The target was a polymerase nucleotidyl transferase domain-containing protein from Thermoproteaceae.

Target sequence: MYFRKTLLKMHSEIETWIKRLCEQGYTVVLFGSRARGEARIDSDWDVVVIGEEAPEPPPNDLAQVHYATPNEAEALVRDFNTIFIDAFYEGKLLCGNADLYSRLKKLAEATTRGLVKTKDGWMPASLPGK

Starting nanobody, numbered sequentially along its chain: QLQLVESGGGLVQAGGSLRLSCTASGSALMMGWFRQGPGKEREFVASIVWNFGDTYYVDSVKGRFTISRDNAKNTLYLQMNSLKSEDTAVYYCAAVMRRGGEALLHWGKGTRVTVSS

Co-folded model of the target and the binder:
């Protein structure tokens, strides 16, 4: 458990770290509660980082970082990795390759067609048989 | 062509166990179980992300039901323990399967589970 002042410092450190990743040419996608506008002060930063090399580690444990190369990210979305599906279904591009982001977002939409995300997981949106 | 074949349903006393199976004729991205009780709408029970093993359960079955898969046999399982009369339902296998670049939802015909008190 962290006090409010410590959490605000940790958020600032994460924002600075993200800015550095953006300057280094990574593609960075925010997802999870912060991307959905549902975050509390103690909520994690859920971040996908895409690039040819692994990024510097995050500055503190409030960041949940998921690294992949562009080809790995595509395979993870295509094969229904729920972290990468969530990232491209609900996420926000913070910086980087917009064409890659758009392509992966379309792939995530195609992979989840007919499904909805709920608190209990991914489920069919409706049942056949009216 | 593409088929989901359920088995393992039957009559069991409350407190008992059953294991449902569902065999798919093709590769799945996600599989799960739904059920429809008498006079009720079909509801989600459990699902598993096929390639990565993430599992999800409706609250009413947590701790009692376990979903699993055997990749080599393309077979989904639902181990149902500590069965209650409210678990009485037709259980349907569902799968998200890729066809021609599209991920499509498929349903089995269902298997009946009756829990007697």
């Amino acid at each position: 458990m962290y006090f409010r002042k410590t959490l605000l410092k940790m958020h600032s450190e994460i924002e600075t770290w993200i800015k550095r990743l953006c300057e280094q040419g990574y593609t960075v996608v925010l997802f999870g509660s912060r991307a959905r506008g549902e975050a509390r002060i103690d909520s994690d930063w859920d971040v996908v980082v895409i690039g040819e090399e692994a990024p510097e580690p995050p500055p503190n444990d409030l960041a949940q970082v998921h690294y992949a190369t562009p080809n790995e990210a595509e395979a993870l979305v295509r094969d229904f990795n729920t972290i990468f599906i969530d990232a491209f279904y609900e996420g926000k591009l913070l910086c980087g390759n917009a064409d890659l982001y758009s392509r992966l977002k379309k792939l995530a939409e195609a992979t989840t067609r007919g499904l909805v995300k709920t608190k209990d997981g991914w489920m069919p949106a409706s049942l056949p048989g009216k | 062509q593409l088929q989901l074949v359920e088995s393992g349903g039957g009559l069991v006393q409350a407190g008992g166990s059953l294991r449902l199976s569902c065999t798919a004729s093709g590769s799945a991205l996600m599989m799960g179980w739904f059920r429809q009780g008498p006079g009720k709408e079909r509801e989600f029970v459990a699902s598993i992300v096929w390639n990565f093993g993430d599992t999800y359960y409706v609250d009413s079955v947590k701790g009692r039901f376990t979903i699993s898969r055997d990749n080599a046999k393309n077979t989904l399982y639902l181990q149902m323990n500590s069965l209650k009369s409210e678990d009485t339902a037709v259980y349907y296998c569902a799968a998200v399967m890729r066809r021609g670049g599209e991920a499509l939802l498929h349903w089995g015909k269902g298997t009946r589970v009756t829990v007697s008190s």

All structures described here were modeled, and every binding outcome is a prediction from those models rather than a measurement.

The first trial, Y56H/A103L, ranked lower than the starting design. The binder's Y56 had rested against target loop residues D120 and G121, and its A103 against the target's helical T111. The variant could not be placed reliably on the target. A smaller ring at 56 may have covered the loop less well, or leucine may have crowded position 103. The start remained the working design.

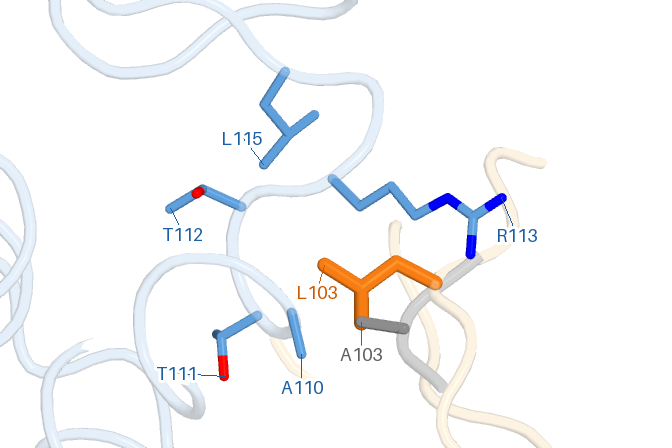
A103L is shown near target residues T111, R113 and L115, with the old side chain gray, the new one orange and the target's residues blue. In every panel, a dashed line is a polar contact in that particular model; some don't hold up in repeat predictions, and the text doesn't count them.

With F52E, computed binding went down sharply. The binder's F52 had lain against L76, D79, F80 and N81, where a target helix gives way to a loop. No dependable complex emerged for the variant, but glutamate probably suited this patch poorly, since it removed a broad nonpolar ring and brought negative charge near the target's D79.

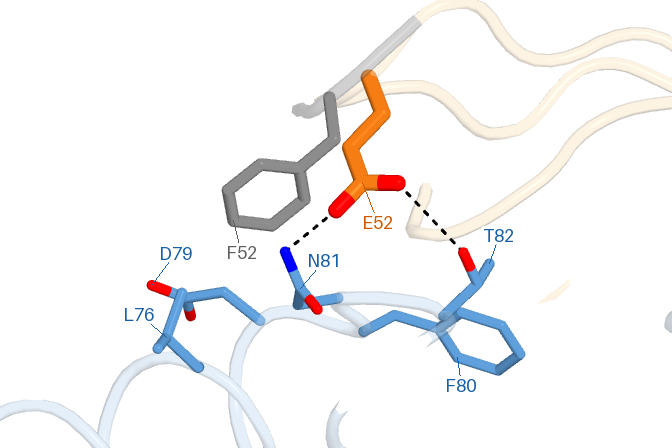
F52E is shown with target residues L76, D79, F80, N81 and T82.

D54H/E102Y also ranked far lower. In the working design, D54 made a hydrogen bond to the target's T82, and E102 formed a salt bridge with the target's R113. Both acidic side chains became larger rings, so lost polar contacts and added bulk were each plausible causes. With the variant's position uncertain, neither mutation could be singled out.

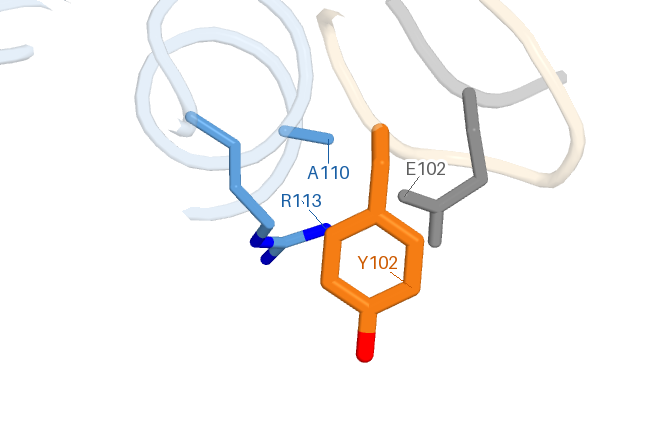
E102Y is shown near target residues A110 and R113, with the variant laid onto the earlier design's pose.

Predicted affinity was much lower for N51D/R98Y. The binder's N51 had hydrogen-bonded to the target backbone at D79, while R98 bonded to the target's T111 and the backbone of R78. Aspartate lacks asparagine's donor group, and tyrosine lacks arginine's flexible reach and multiple donors. Either difference could have mattered, though the model offered no trustworthy arrangement to check.

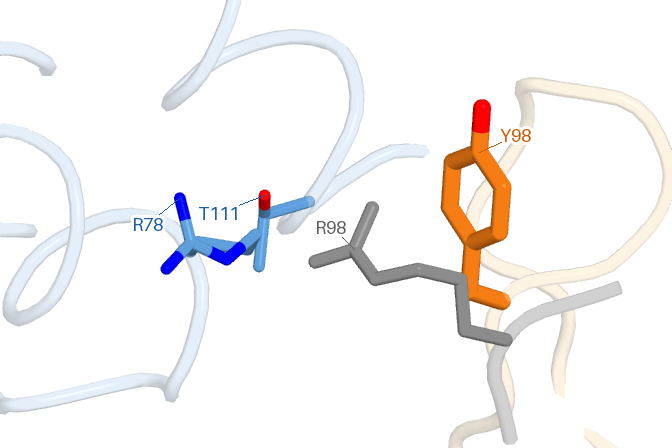
R98Y is shown beside target residues R78 and T111, with the variant overlaid on the earlier design's pose.

The next trial, F52T, ranked far below the working design and gave no well-defined complex. Threonine is uncharged but too short to cover the target's L76, D79, F80 and N81 as phenylalanine had. Read alongside F52E, this suggested that losing the ring was costly even without an added charge.

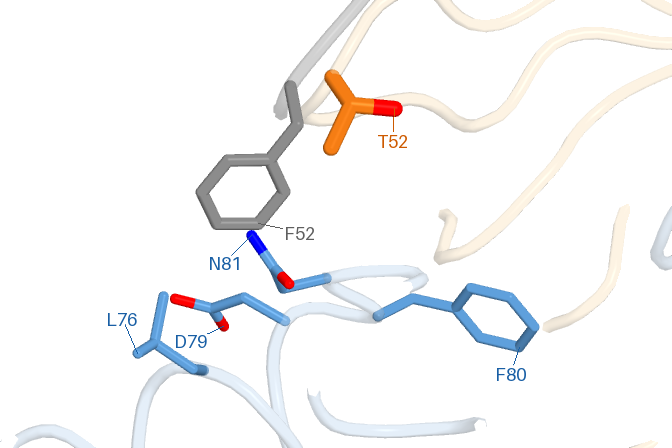
F52T is shown among target residues L76, D79, F80 and N81.

A103T sent computed binding up substantially and became part of the working design. Threonine touched the target's T111, as alanine had, and its slightly larger, branched side chain may have fitted more snugly. Elsewhere, the binder's F44 gained contact with target D120, and its R98 settled against target R78. The salt bridge from binder E102 to target R113 disappeared, so that pairing was evidently dispensable here.

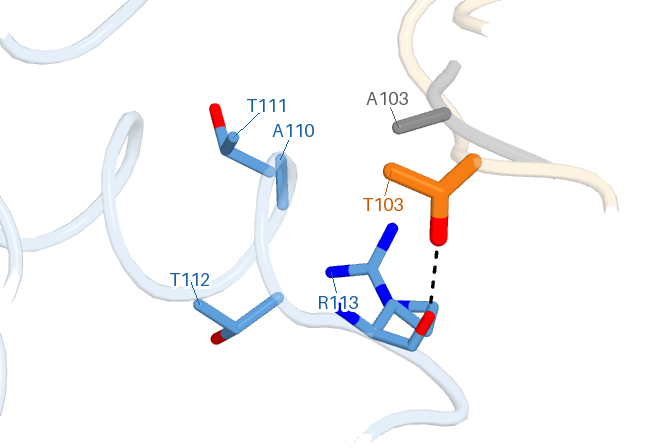
A103T is shown against target residues A110 through R113.

N51Y/F52L ranked far lower than this new working design. The mutations replaced both the amide that had bonded to the target's D79 backbone and the ring lying against target L76 and F80. Leucine kept position 52 nonpolar but offered no flat aromatic face, while tyrosine added bulk next door. The variant had no reliable placement, and the two effects could not be separated.

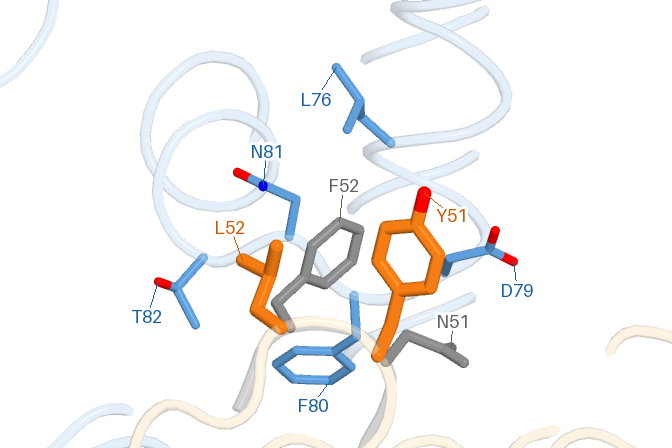
N51Y/F52L is shown near target residues L76, D79, F80 and N81, with the variant laid onto the earlier design's pose.

For V49S, predicted affinity was far lower. The binder's V49 had pressed against the target's F80, a loop residue also contacted by binder L29, M30 and F52. Small, polar serine probably left a gap in this hydrophobic cluster, although the modeled complex was too uncertain to show it.

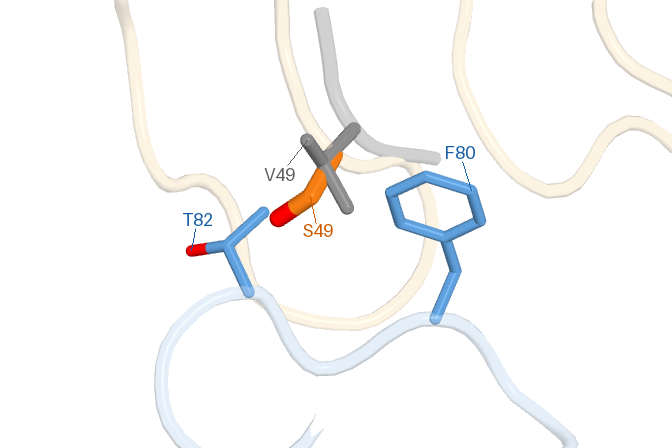
V49S is shown beside target residues F80 and T82.

Computed binding went down steeply with G101S/E102L. The binder's G101 had only grazed the target's A110 and R113, and E102 no longer had a steady partner. Neither replacement made a consistent contact, so the contacts did not explain the result. One possibility was that the binder's loop needed glycine's flexibility to take up its shape.

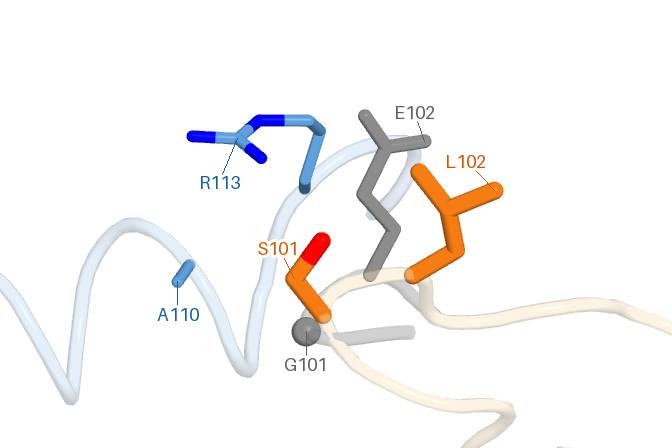
G101S/E102L is shown near target residues A110 and R113.

D54I/T103V ranked higher, and both mutations were carried forward. The nanobody shifted on the target. Position 54 traded its hydrogen bond with target T82 for packing against N81 and I83, while position 103 moved from target T111 to G114, L115 and P124. Both new side chains are nonpolar and reached nonpolar partners, which plausibly explained the gain, though neither was tested alone.

The shift reached other positions too. The binder's Y56 now hydrogen-bonded to target T82, which binder V49 also touched, and V96 replaced F34 against target P124. Meanwhile, the binder's L29 and N51 lost their contacts with target D79.

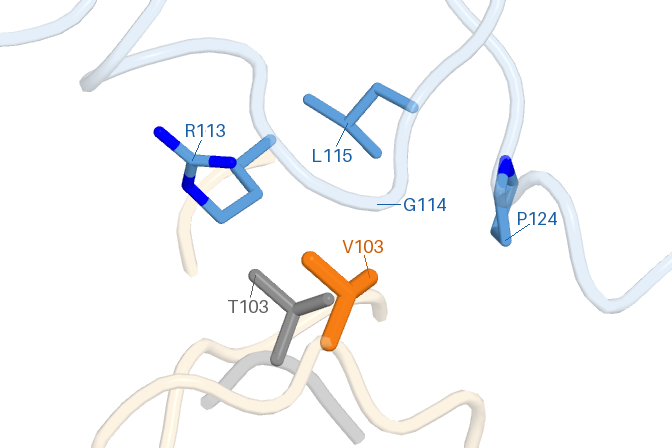
T103V is shown with target residues R113, G114, L115 and P124, with the old binder laid onto the new pose.

Predicted affinity was much lower after S47R/Y56H. The binder's S47 had scarcely reached target D120, whereas arginine bonded to that residue's backbone and lay against G121. Histidine at 56, however, only brushed D120 and G121 and lacked tyrosine's hydrogen bond to target T82. The binder's V49 also lost target T82, and I54 lost N81 and I83. These losses apparently outweighed the gains, which included binder F34 touching target M123 and P124 and binder R98 bonding to target T111. Neither mutation was kept.

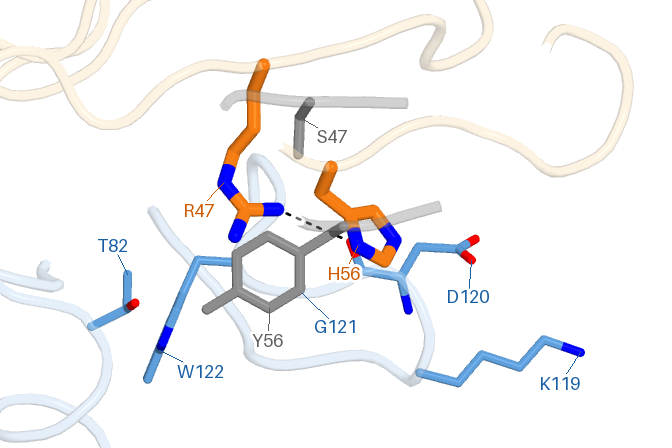
S47R/Y56H is shown with target residues T82, D120, G121 and W122.

L29V/F52W ranked far lower as well, with no convincing placement on the target. Both original side chains had contacted the target's F80. Valine shortened the reach of position 29, while tryptophan kept position 52 aromatic but enlarged it. A gap at one site or crowding at the other could have disturbed the cluster.

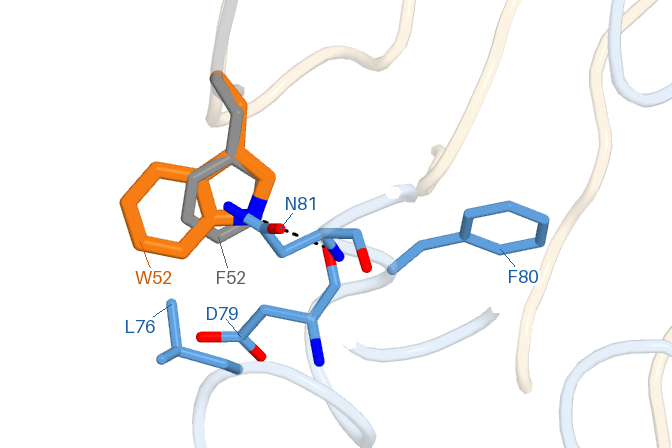
F52W is shown among target residues L76, D79, F80 and N81.

With M30W/R98W, computed binding went down by a wide margin. The binder's M30 had touched target F80 and W122, and R98 by now hydrogen-bonded to the target backbone at T111 and R113. The new contacts could not be established, but a rigid tryptophan may have been unable to reproduce either methionine's adaptable fit or arginine's bonding.

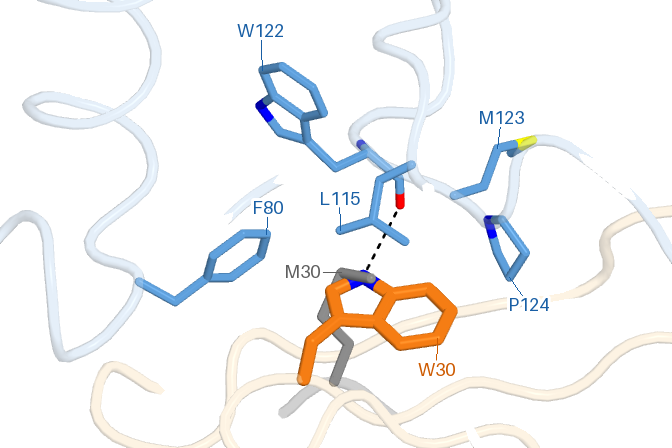
M30W is shown near target residues F80, L115, W122, M123 and P124.

V103H on its own gave far lower predicted affinity. Valine had nestled against the target's G114, L115 and P124, and histidine was probably too large or too polar for that spot. Although the variant's geometry was unresolved, a size limit would also fit the earlier result for leucine, which had been tried together with Y56H.

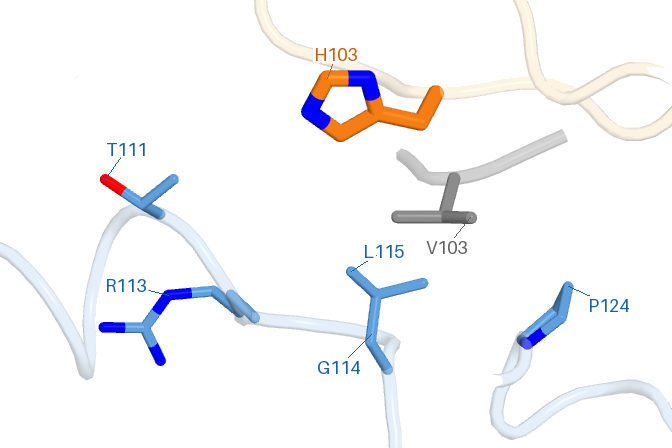
V103H is shown with target residues T111, G114, L115 and P124, with the variant overlaid on the earlier design's pose.

S47K/V96A ranked higher and became the working design. Where serine had hardly met the target, lysine hydrogen-bonded to the backbone of D120 and W122 and lay along G121 and M123. Alanine at 96 kept only a trace of valine's contact with target P124, and binder M30 lost target W122. Lysine's long chain and terminal amine seemed well suited to this loop, but the gain belonged to the pair. Arginine had reached the same loop, hinting that Y56H may have been the costly part of that earlier trial.

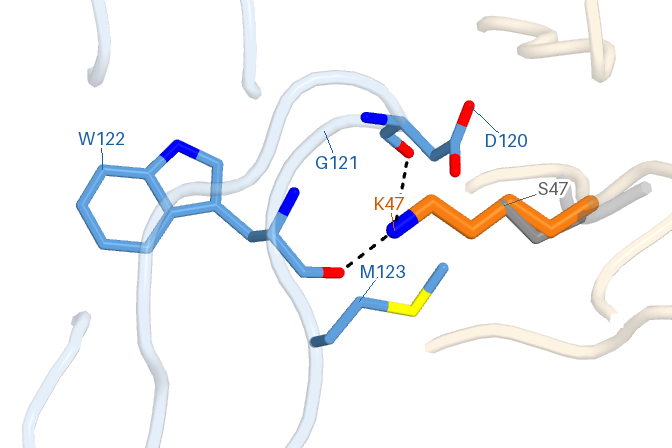
S47K is shown against target residues D120, G121, W122 and M123.

The best design overall carried S47K/D54I/V96A/A103V relative to the start. It ranked far higher than the starting nanobody, and its interface was predicted with confidence.

Final sequence: QLQLVESGGGLVQAGGSLRLSCTASGSALMMGWFRQGPGKEREFVAKIVWNFGITYYVDSVKGRFTISRDNAKNTLYLQMNSLKSEDTAVYYCAAAMRRGGEVLLHWGKGTRVTVSS

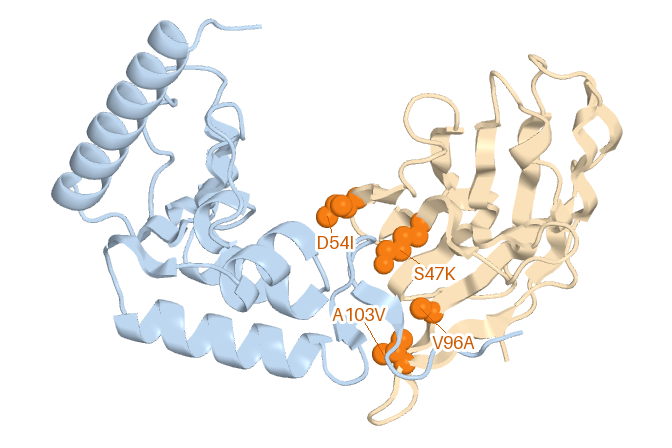
The whole final complex is shown with the target pale blue, the binder pale orange and the side chains that differ from the start as orange spheres.

Taken together, the predictions favored a binder that surrounded the target's F80 with hydrophobic side chains, supplied by L29, M30, V49 and F52. Single mutations gave the clearest support to phenylalanine at 52 and valine at 49. Nearby, nonpolar I54 extended the contact to target N81 and I83. Position 103 did best with a compact, branched side chain, either threonine against target T111 or, alongside I54, valine against target L115 and P124.

Along the target loop and strand from D120 to M123, the favored design used a long hydrogen-bond donor, K47, accompanied by the aromatic F44 and Y56, with Y56 also bonding to target T82. The binder's R98 engaged the target backbone at T111 and R113, and L105 covered target P124 and L127.

The predictions argued against small polar residues at 49 or 52, negative charge at 52 and histidine at 103. More tentatively, because these mutations came in pairs, they also disfavored histidine at 56, bulky aromatics at 30, 51 or 98, leucine or tryptophan at 52, and replacing G101 and E102 together.